# A nanobody against the strand face of a Halarcobacter oxidoreductase domain

A methionine at the very start of the target chain marked one edge of the binding site, beside strands bearing both hydrophobic and charged side chains. The target was the NADH:ubiquinone oxidoreductase 30kDa subunit domain-containing protein of Halarcobacter anaerophilus. All structures and binding changes were computed from predicted interfaces, and none was measured.

Target sequence: MEKIEVNIDEVKNKIKEFYKPDLWHFVCLNANDIEGTCKLQWIFSKYEEKENFTVFECDVAFNATVPTITDIIPSAIMSEMEIVDLFGLKIQTIKKGLYLDETSQQTPLKEKNGN

Starting nanobody: QVQLVESGGGLVQAGGTLKLSCAASGSTFNIIMMAWYRQAPGKQRELVASIIGNYYTDYADSVKGRFTISKDNAENTLYLRMNSLKPEDTAVYYCKAIDDVGRDFYDYWGQGTQVTVSS

Residues were numbered sequentially along each chain, without an antibody scheme. Initially, binder I32 (CDR1) and I52 (CDR2) covered a hydrophobic patch formed by target V27, I43, F53 and V55. In CDR3, D100 formed a salt bridge with target K3, and F105 lay against target M1, K3 and V55. Each step was built on, and compared with, the current lead, meaning the best design so far.

## The hydrophobic patch and the N-terminal strand

Step 1, I52V+Y55S, was classified as affinity-enhancing in the prediction and became the current lead. Binder V52 kept the isoleucine's contacts with target V27, I43 and F53, while S55 largely gave up the tyrosine's contact with target E82. Binder I98 also reached target F53. Valine apparently sufficed for the patch, although neither mutation could be credited separately.

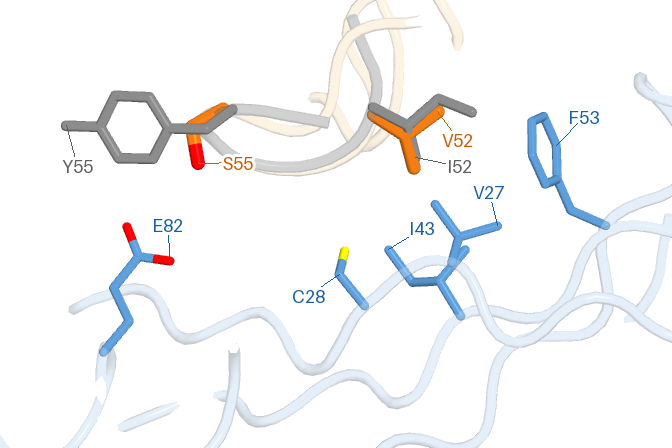
I52V+Y55S, with old side chains in gray, new ones in orange, and target V27, C28, I43, F53 and E82 in blue. Only one of the repeated predictions is pictured each time, with dashes for its possible hydrogen bonds; some don't hold up in repeat predictions, and the text doesn't count them.

Step 2 concerned G102P, which was predicted to help binding and was carried forward. The glycine's backbone hydrogen bond to target K3 disappeared and the proline only grazed that lysine, but binder V101 formed a backbone bond to it instead. Proline restricts backbone motion and may have favored this arrangement in the loop as it then stood.

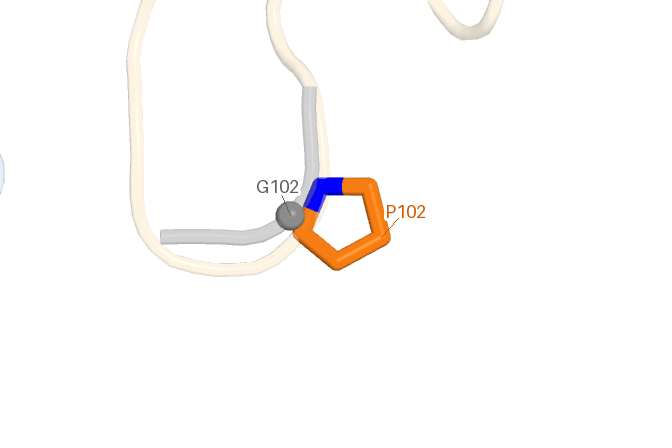
G102P in CDR3, with no target residue near enough to be drawn.

For step 3, N30H+D100Q, the prediction was much worse binding, and the pair was dropped. Binder N30 had hydrogen-bonded to target N32 and touched I34, whereas histidine found no stable partner. Binder Q100 still rested on target K3 but lacked the aspartate's salt bridge and its hydrogen bond to target Q41. Either loss of polar pairing could have contributed.

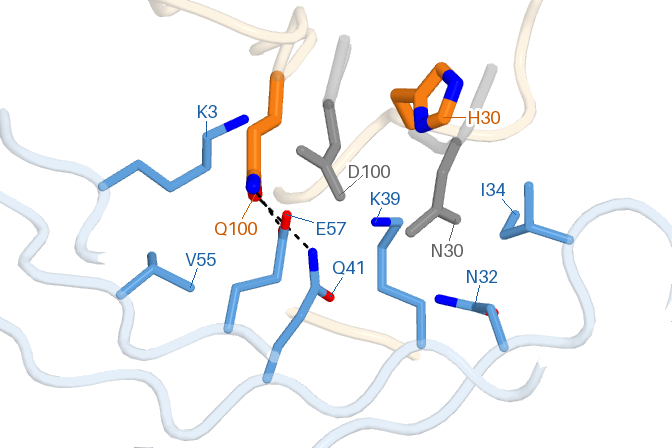
N30H+D100Q beside target K3, N32, I34, Q41 and E57.

In step 4, the I32V+F105S substitutions greatly reduced predicted affinity and were not kept. Binder I32 had contacted target M1, Q41, I43 and V55, and the F105 ring had covered target M1, E2, K3 and V55. The variant could not be placed reliably. Shrinking both side chains plausibly removed too much nonpolar surface, with nothing to replace it.

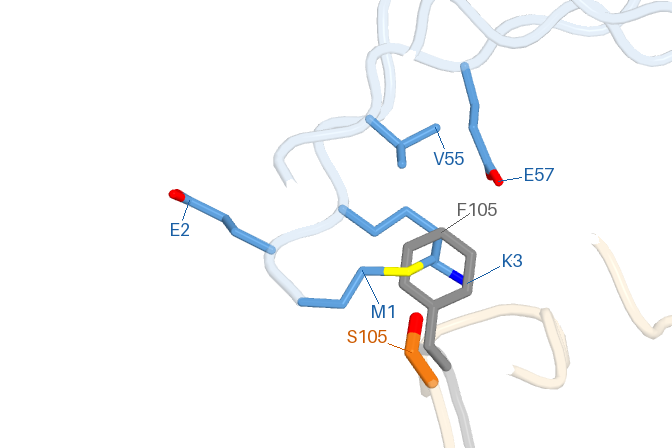
F105S with target M1, E2, K3, V55 and E57.

Against the current lead, the G53Q+D58Q variant of step 5 had a looser modelled hold and was set aside. Both original residues had made only marginal contact. Binder Q53 hydrogen-bonded to target N30, and binder Q58 to target S45, but CDR1 lost contacts with target N32, I34 and V55. The new bonds apparently did not repay that disturbance.

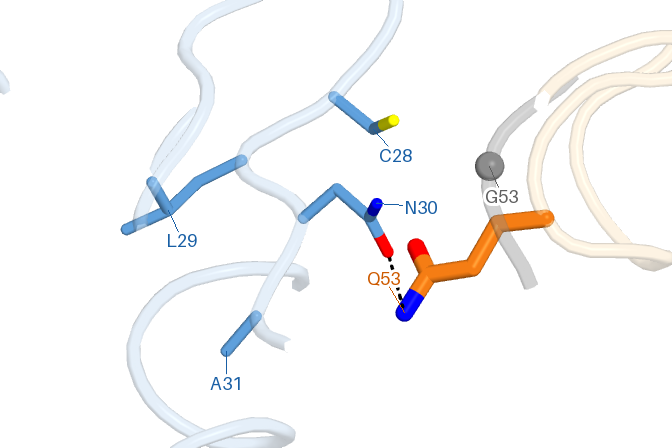
G53Q next to target C28, L29, N30 and A31.

With I32V+D100L+F105S present in step 6, the hold was predicted to tighten, and this variant became the current lead. In a shifted pose, binder L100 gave up the salt bridge, covered target M1, E2, K3 and V55 as F105 had, and made a backbone hydrogen bond to K3. Binder V32 settled on target I43 and F53, S105 touched target M1, and binder N30 switched from target N32 to K3.

Only D100L distinguished this variant from that of step 4, so it accounted for the difference between them. Leucine probably replaced the missing ring's packing, and it also removed a negative charge near target E57.

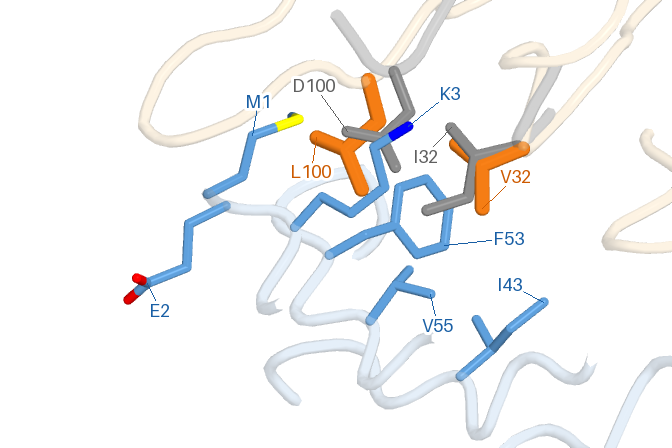
D100L and I32V with target M1, E2, K3, I43, F53 and V55, the old binder superposed on the new pose.

## CDR1, CDR2 and the polar rim

Step 7, M33Y, was classified as affinity-neutral by the model, so methionine stayed. Both side chains lay against target E51 and F53. The tyrosine added a hydrogen bond to E51, while binder L100 lost contact with target E2. Exposed hydrogen bonds compete with water, which may explain why this one brought no net gain.

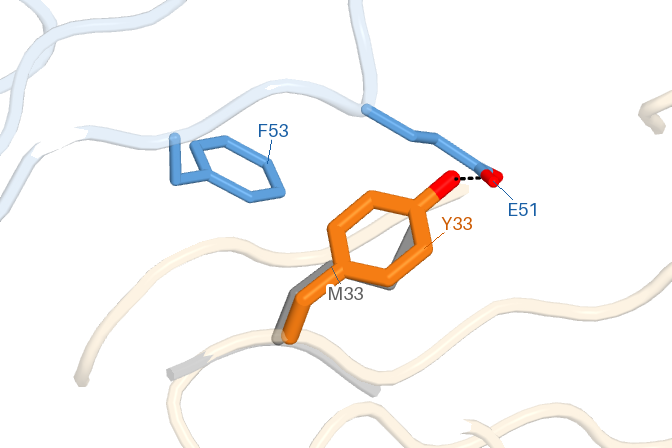
M33Y beside target E51 and F53.

Step 8 introduced G53R+V101L, which was predicted to hurt binding severely and was discarded. Previously peripheral, binder position 53 now met target V27 and C28, and position 101 met target N32 and I34. The pose shifted, however, and binder V32 and V52 both lost target I43. The added bulk may have displaced the binder from the hydrophobic patch.

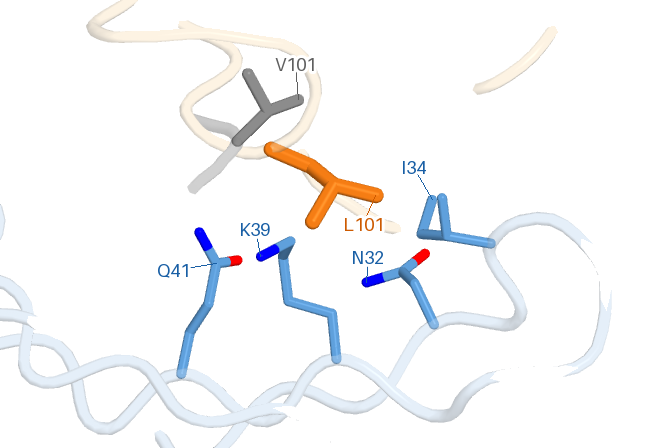
V101L with target N32, I34, K39 and Q41, the old binder superposed on the new pose.

The computed verdict on step 9, F29R+G53L+D58S, was much worse binding, leaving the current lead unchanged. No dependable pose emerged. Binder F29 and D58 had lacked stable contacts, whereas G53 had sat just within reach of target N30 and I43. Crowding at position 53 would fit the glutamine, arginine and leucine variants alike, although each carried other mutations.

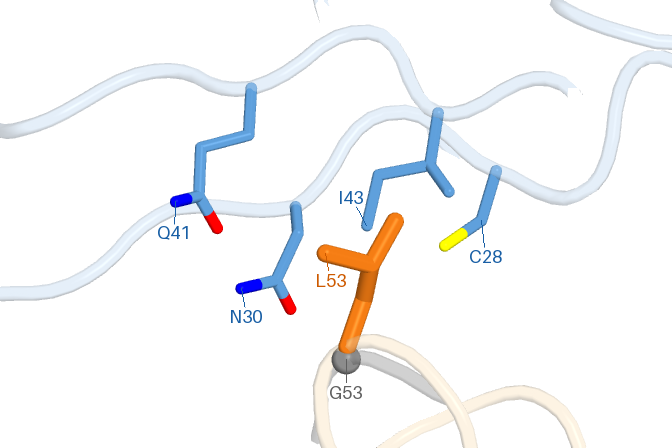
G53L with target C28, N30, Q41 and I43, the variant superposed on the earlier pose.

The N30D+Y56Q substitutions of step 10 sharply reduced computed affinity and were rejected. Binder N30 had hydrogen-bonded to target K3, and binder Y56 had rested on target V27. The variant adopted a different pose, with D30 in a salt bridge to target K50 and Q56 against target M1. One or both original residues probably helped to orient the binder.

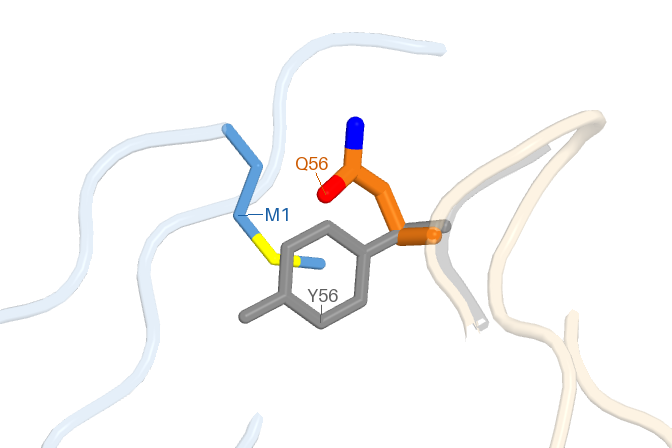
Y56Q with target M1, the old binder superposed on the new pose.

Relative to the current lead, the V32T+V52T+D104H variant of step 11 had a far looser predicted hold and was not retained. Both binder valines had contacted target I43 and F53, with V52 also reaching V27, while binder D104 had only brushed target M1. The variant had no reliable placement. Threonine resembles valine in shape, so the cost of burying hydroxyl groups on a nonpolar patch was a likely cause.

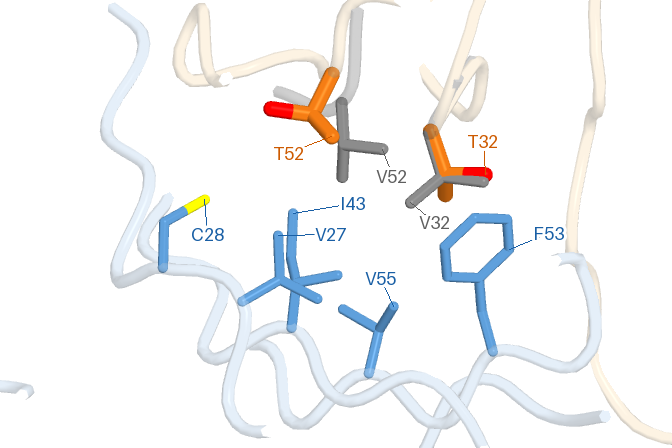
V32T and V52T with target V27, C28, I43, F53 and V55, the variant superposed on the earlier pose.

Given N54D+D104K in step 12, the hold was expected to loosen greatly, and the current lead stood. Binder N54 had hydrogen-bonded to target N30, N32 and the backbone of A31. In a different pose, binder D54 made a backbone bond to target E51 despite their like charges, and K104 made one to target H25. Aspartate lacks the amide's hydrogen-bond donor, which may have undone the original network.

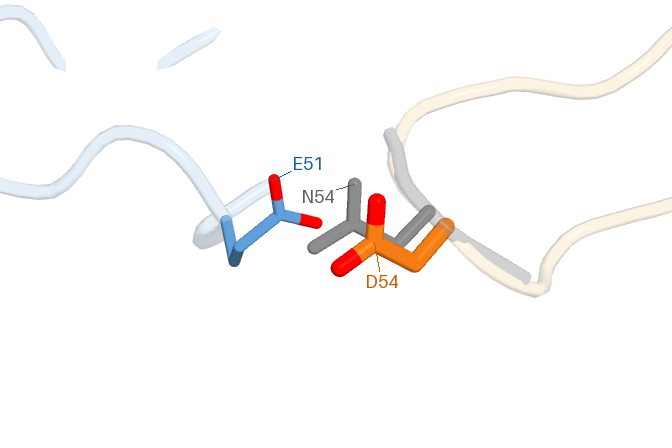
N54D with target E51, the old binder superposed on the new pose.

Step 13, N54Y+S105R, was classified as strongly affinity-reducing in the prediction and was dropped. Binder Y54 kept the backbone bond to target N30 and reached L86, but lost the asparagine's other hydrogen bonds. Binder R105 remained on target M1 and added a salt bridge and a hydrogen bond to target E51. These gains were insufficient, again suggesting a role for the amide at position 54.

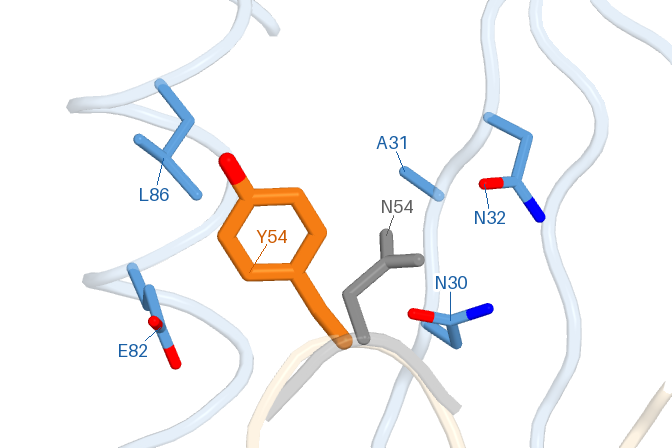
N54Y among target N30, A31, N32, E82 and L86.

## CDR3 and the edges of the site

Step 14 tested L100R+D104S, which hurt modelled binding badly and was not adopted. Binder R100 still touched target M1 and K3 but lost E2, V55 and the backbone bond to K3. Binder S104 lost the aspartate's faint contact with target M1. A positively charged side chain probably suited this partly nonpolar spot beside a lysine less well than leucine did.

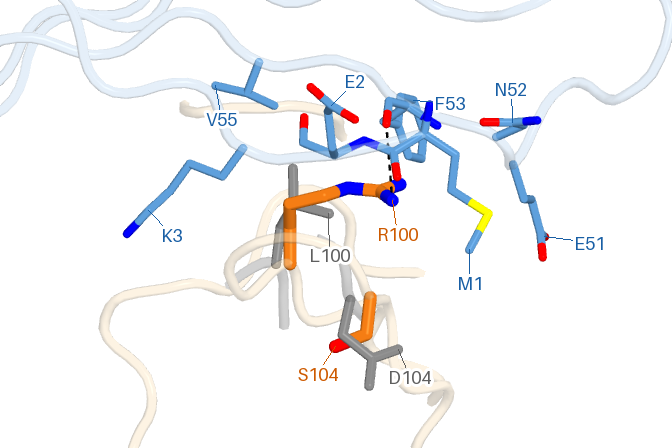
L100R+D104S near target M1, E2, K3, F53 and V55.

For step 15, F29A+Y56H+I98L, the forecast was worse binding, and the current lead remained. Binder position 29 had no stable contact before or after. Binder H56 kept target V27, bonded to its backbone and reached C28, while binder L98 retained target M1 and F53 but lost E51. The smaller ring or the altered branching could have mattered, but the contacts did not settle the cause.

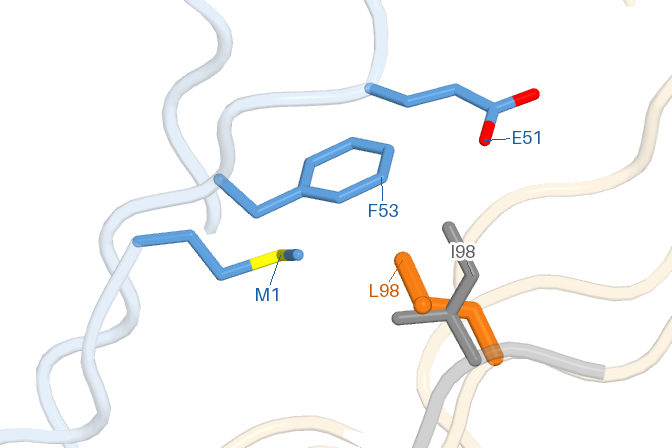
I98L against target M1, E51 and F53.

In step 16, the F29S+R103N substitutions enhanced predicted affinity and entered the current lead. Neither new residue made a stable contact. Binder F29 had made none either, and R103 had only skimmed target M1, E2 and K3. Binder D107 no longer lay near the like-charged target E51, but the same relief had accompanied the neutral step 7, so the gain remained largely unexplained.

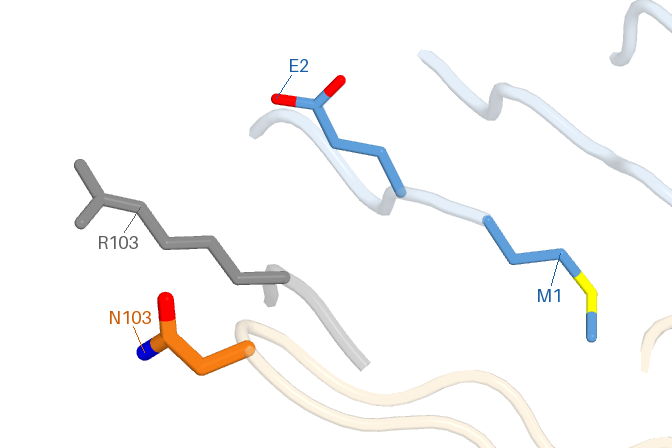
R103N with target M1 and E2.

Judged against that lead, the V32I+L100D variant of step 17 had a much looser computed hold and was discarded. The pose shifted, taking binder position 100 from the target's N-terminal strand to H25. Binder I32 contacted target V27 and F53 instead of I43 and F53. With F105 already gone, removing leucine presumably left the surface around target M1 and V55 poorly covered.

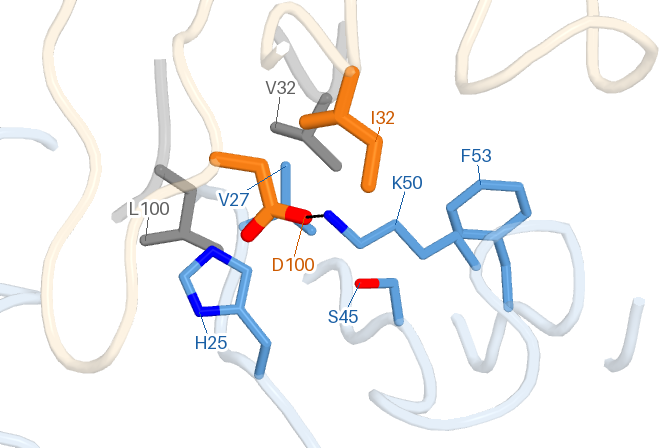
V32I+L100D with target H25, V27, S45, K50 and F53, the old binder superposed on the new pose.

With P102G in step 18, the hold was predicted to stay about the same, and proline was retained. Proline had rested against target K3 and E5, whereas glycine formed a backbone-to-backbone hydrogen bond with K3. The advantage of proline in step 2 therefore seemed to depend on the surrounding loop, which had since changed.

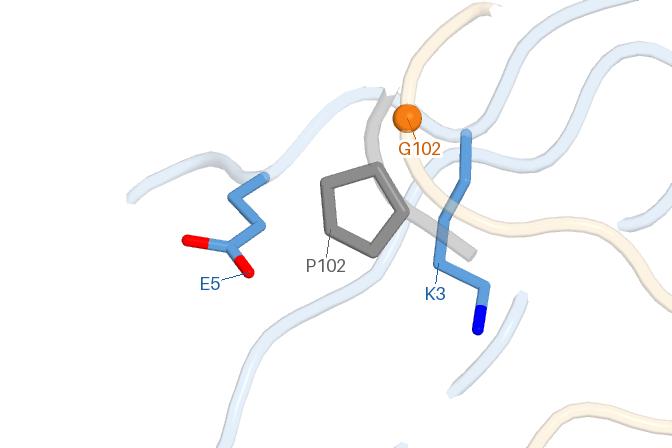
P102G beside target K3 and E5.

## The interface as a whole

The best design came from step 16. It carried F29S+I32V+I52V+Y55S+D100L+G102P+R103N+F105S, had a confidently modelled interface, and was predicted to bind far better than the starting nanobody.

Final nanobody: QVQLVESGGGLVQAGGTLKLSCAASGSTSNIVMMAWYRQAPGKQRELVASIVGNSYTDYADSVKGRFTISKDNAENTLYLRMNSLKPEDTAVYYCKAIDLVPNDSYDYWGQGTQVTVSS

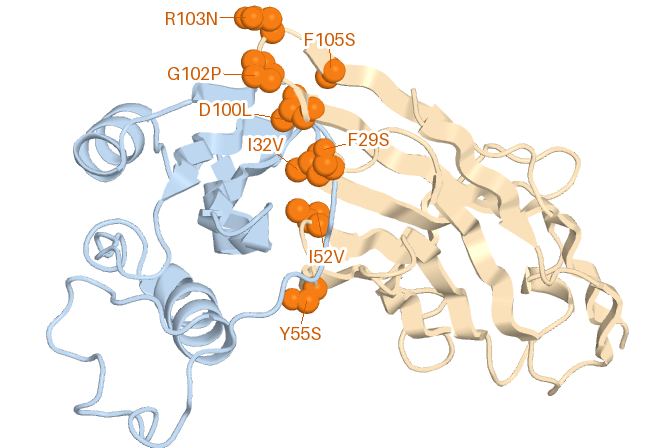
The final complex, with the target in pale blue, the binder in pale orange and side chains that differ from the start as orange spheres.

The predictions favored a nonpolar center, with valines at binder positions 32 and 52 on target I43 and F53, flanked by binder Y56 on target H25 and V27 and binder I98 on target M1 and F53. Methionine or tyrosine served at position 33. The surface around target M1, K3 and V55 appeared to need a substantial hydrophobic side chain, supplied first by binder F105 and later by L100. At the rim, the favored design used binder N54 to hydrogen-bond with target N30, A31 and N32, binder N30 to meet target K3, and binder Y37 and K96 to pair with target E51.

The predictions disfavored variants with larger residues in place of binder G53, threonines on the hydrophobic patch, replacements of binder N30, N54 or Y56, or a charge at position 100 once F105 was absent. Most of these preferences were inferred from combined mutations. Across them, new hydrogen bonds and salt bridges did not rescue predicted binding when the central packing or the N54 network was lost.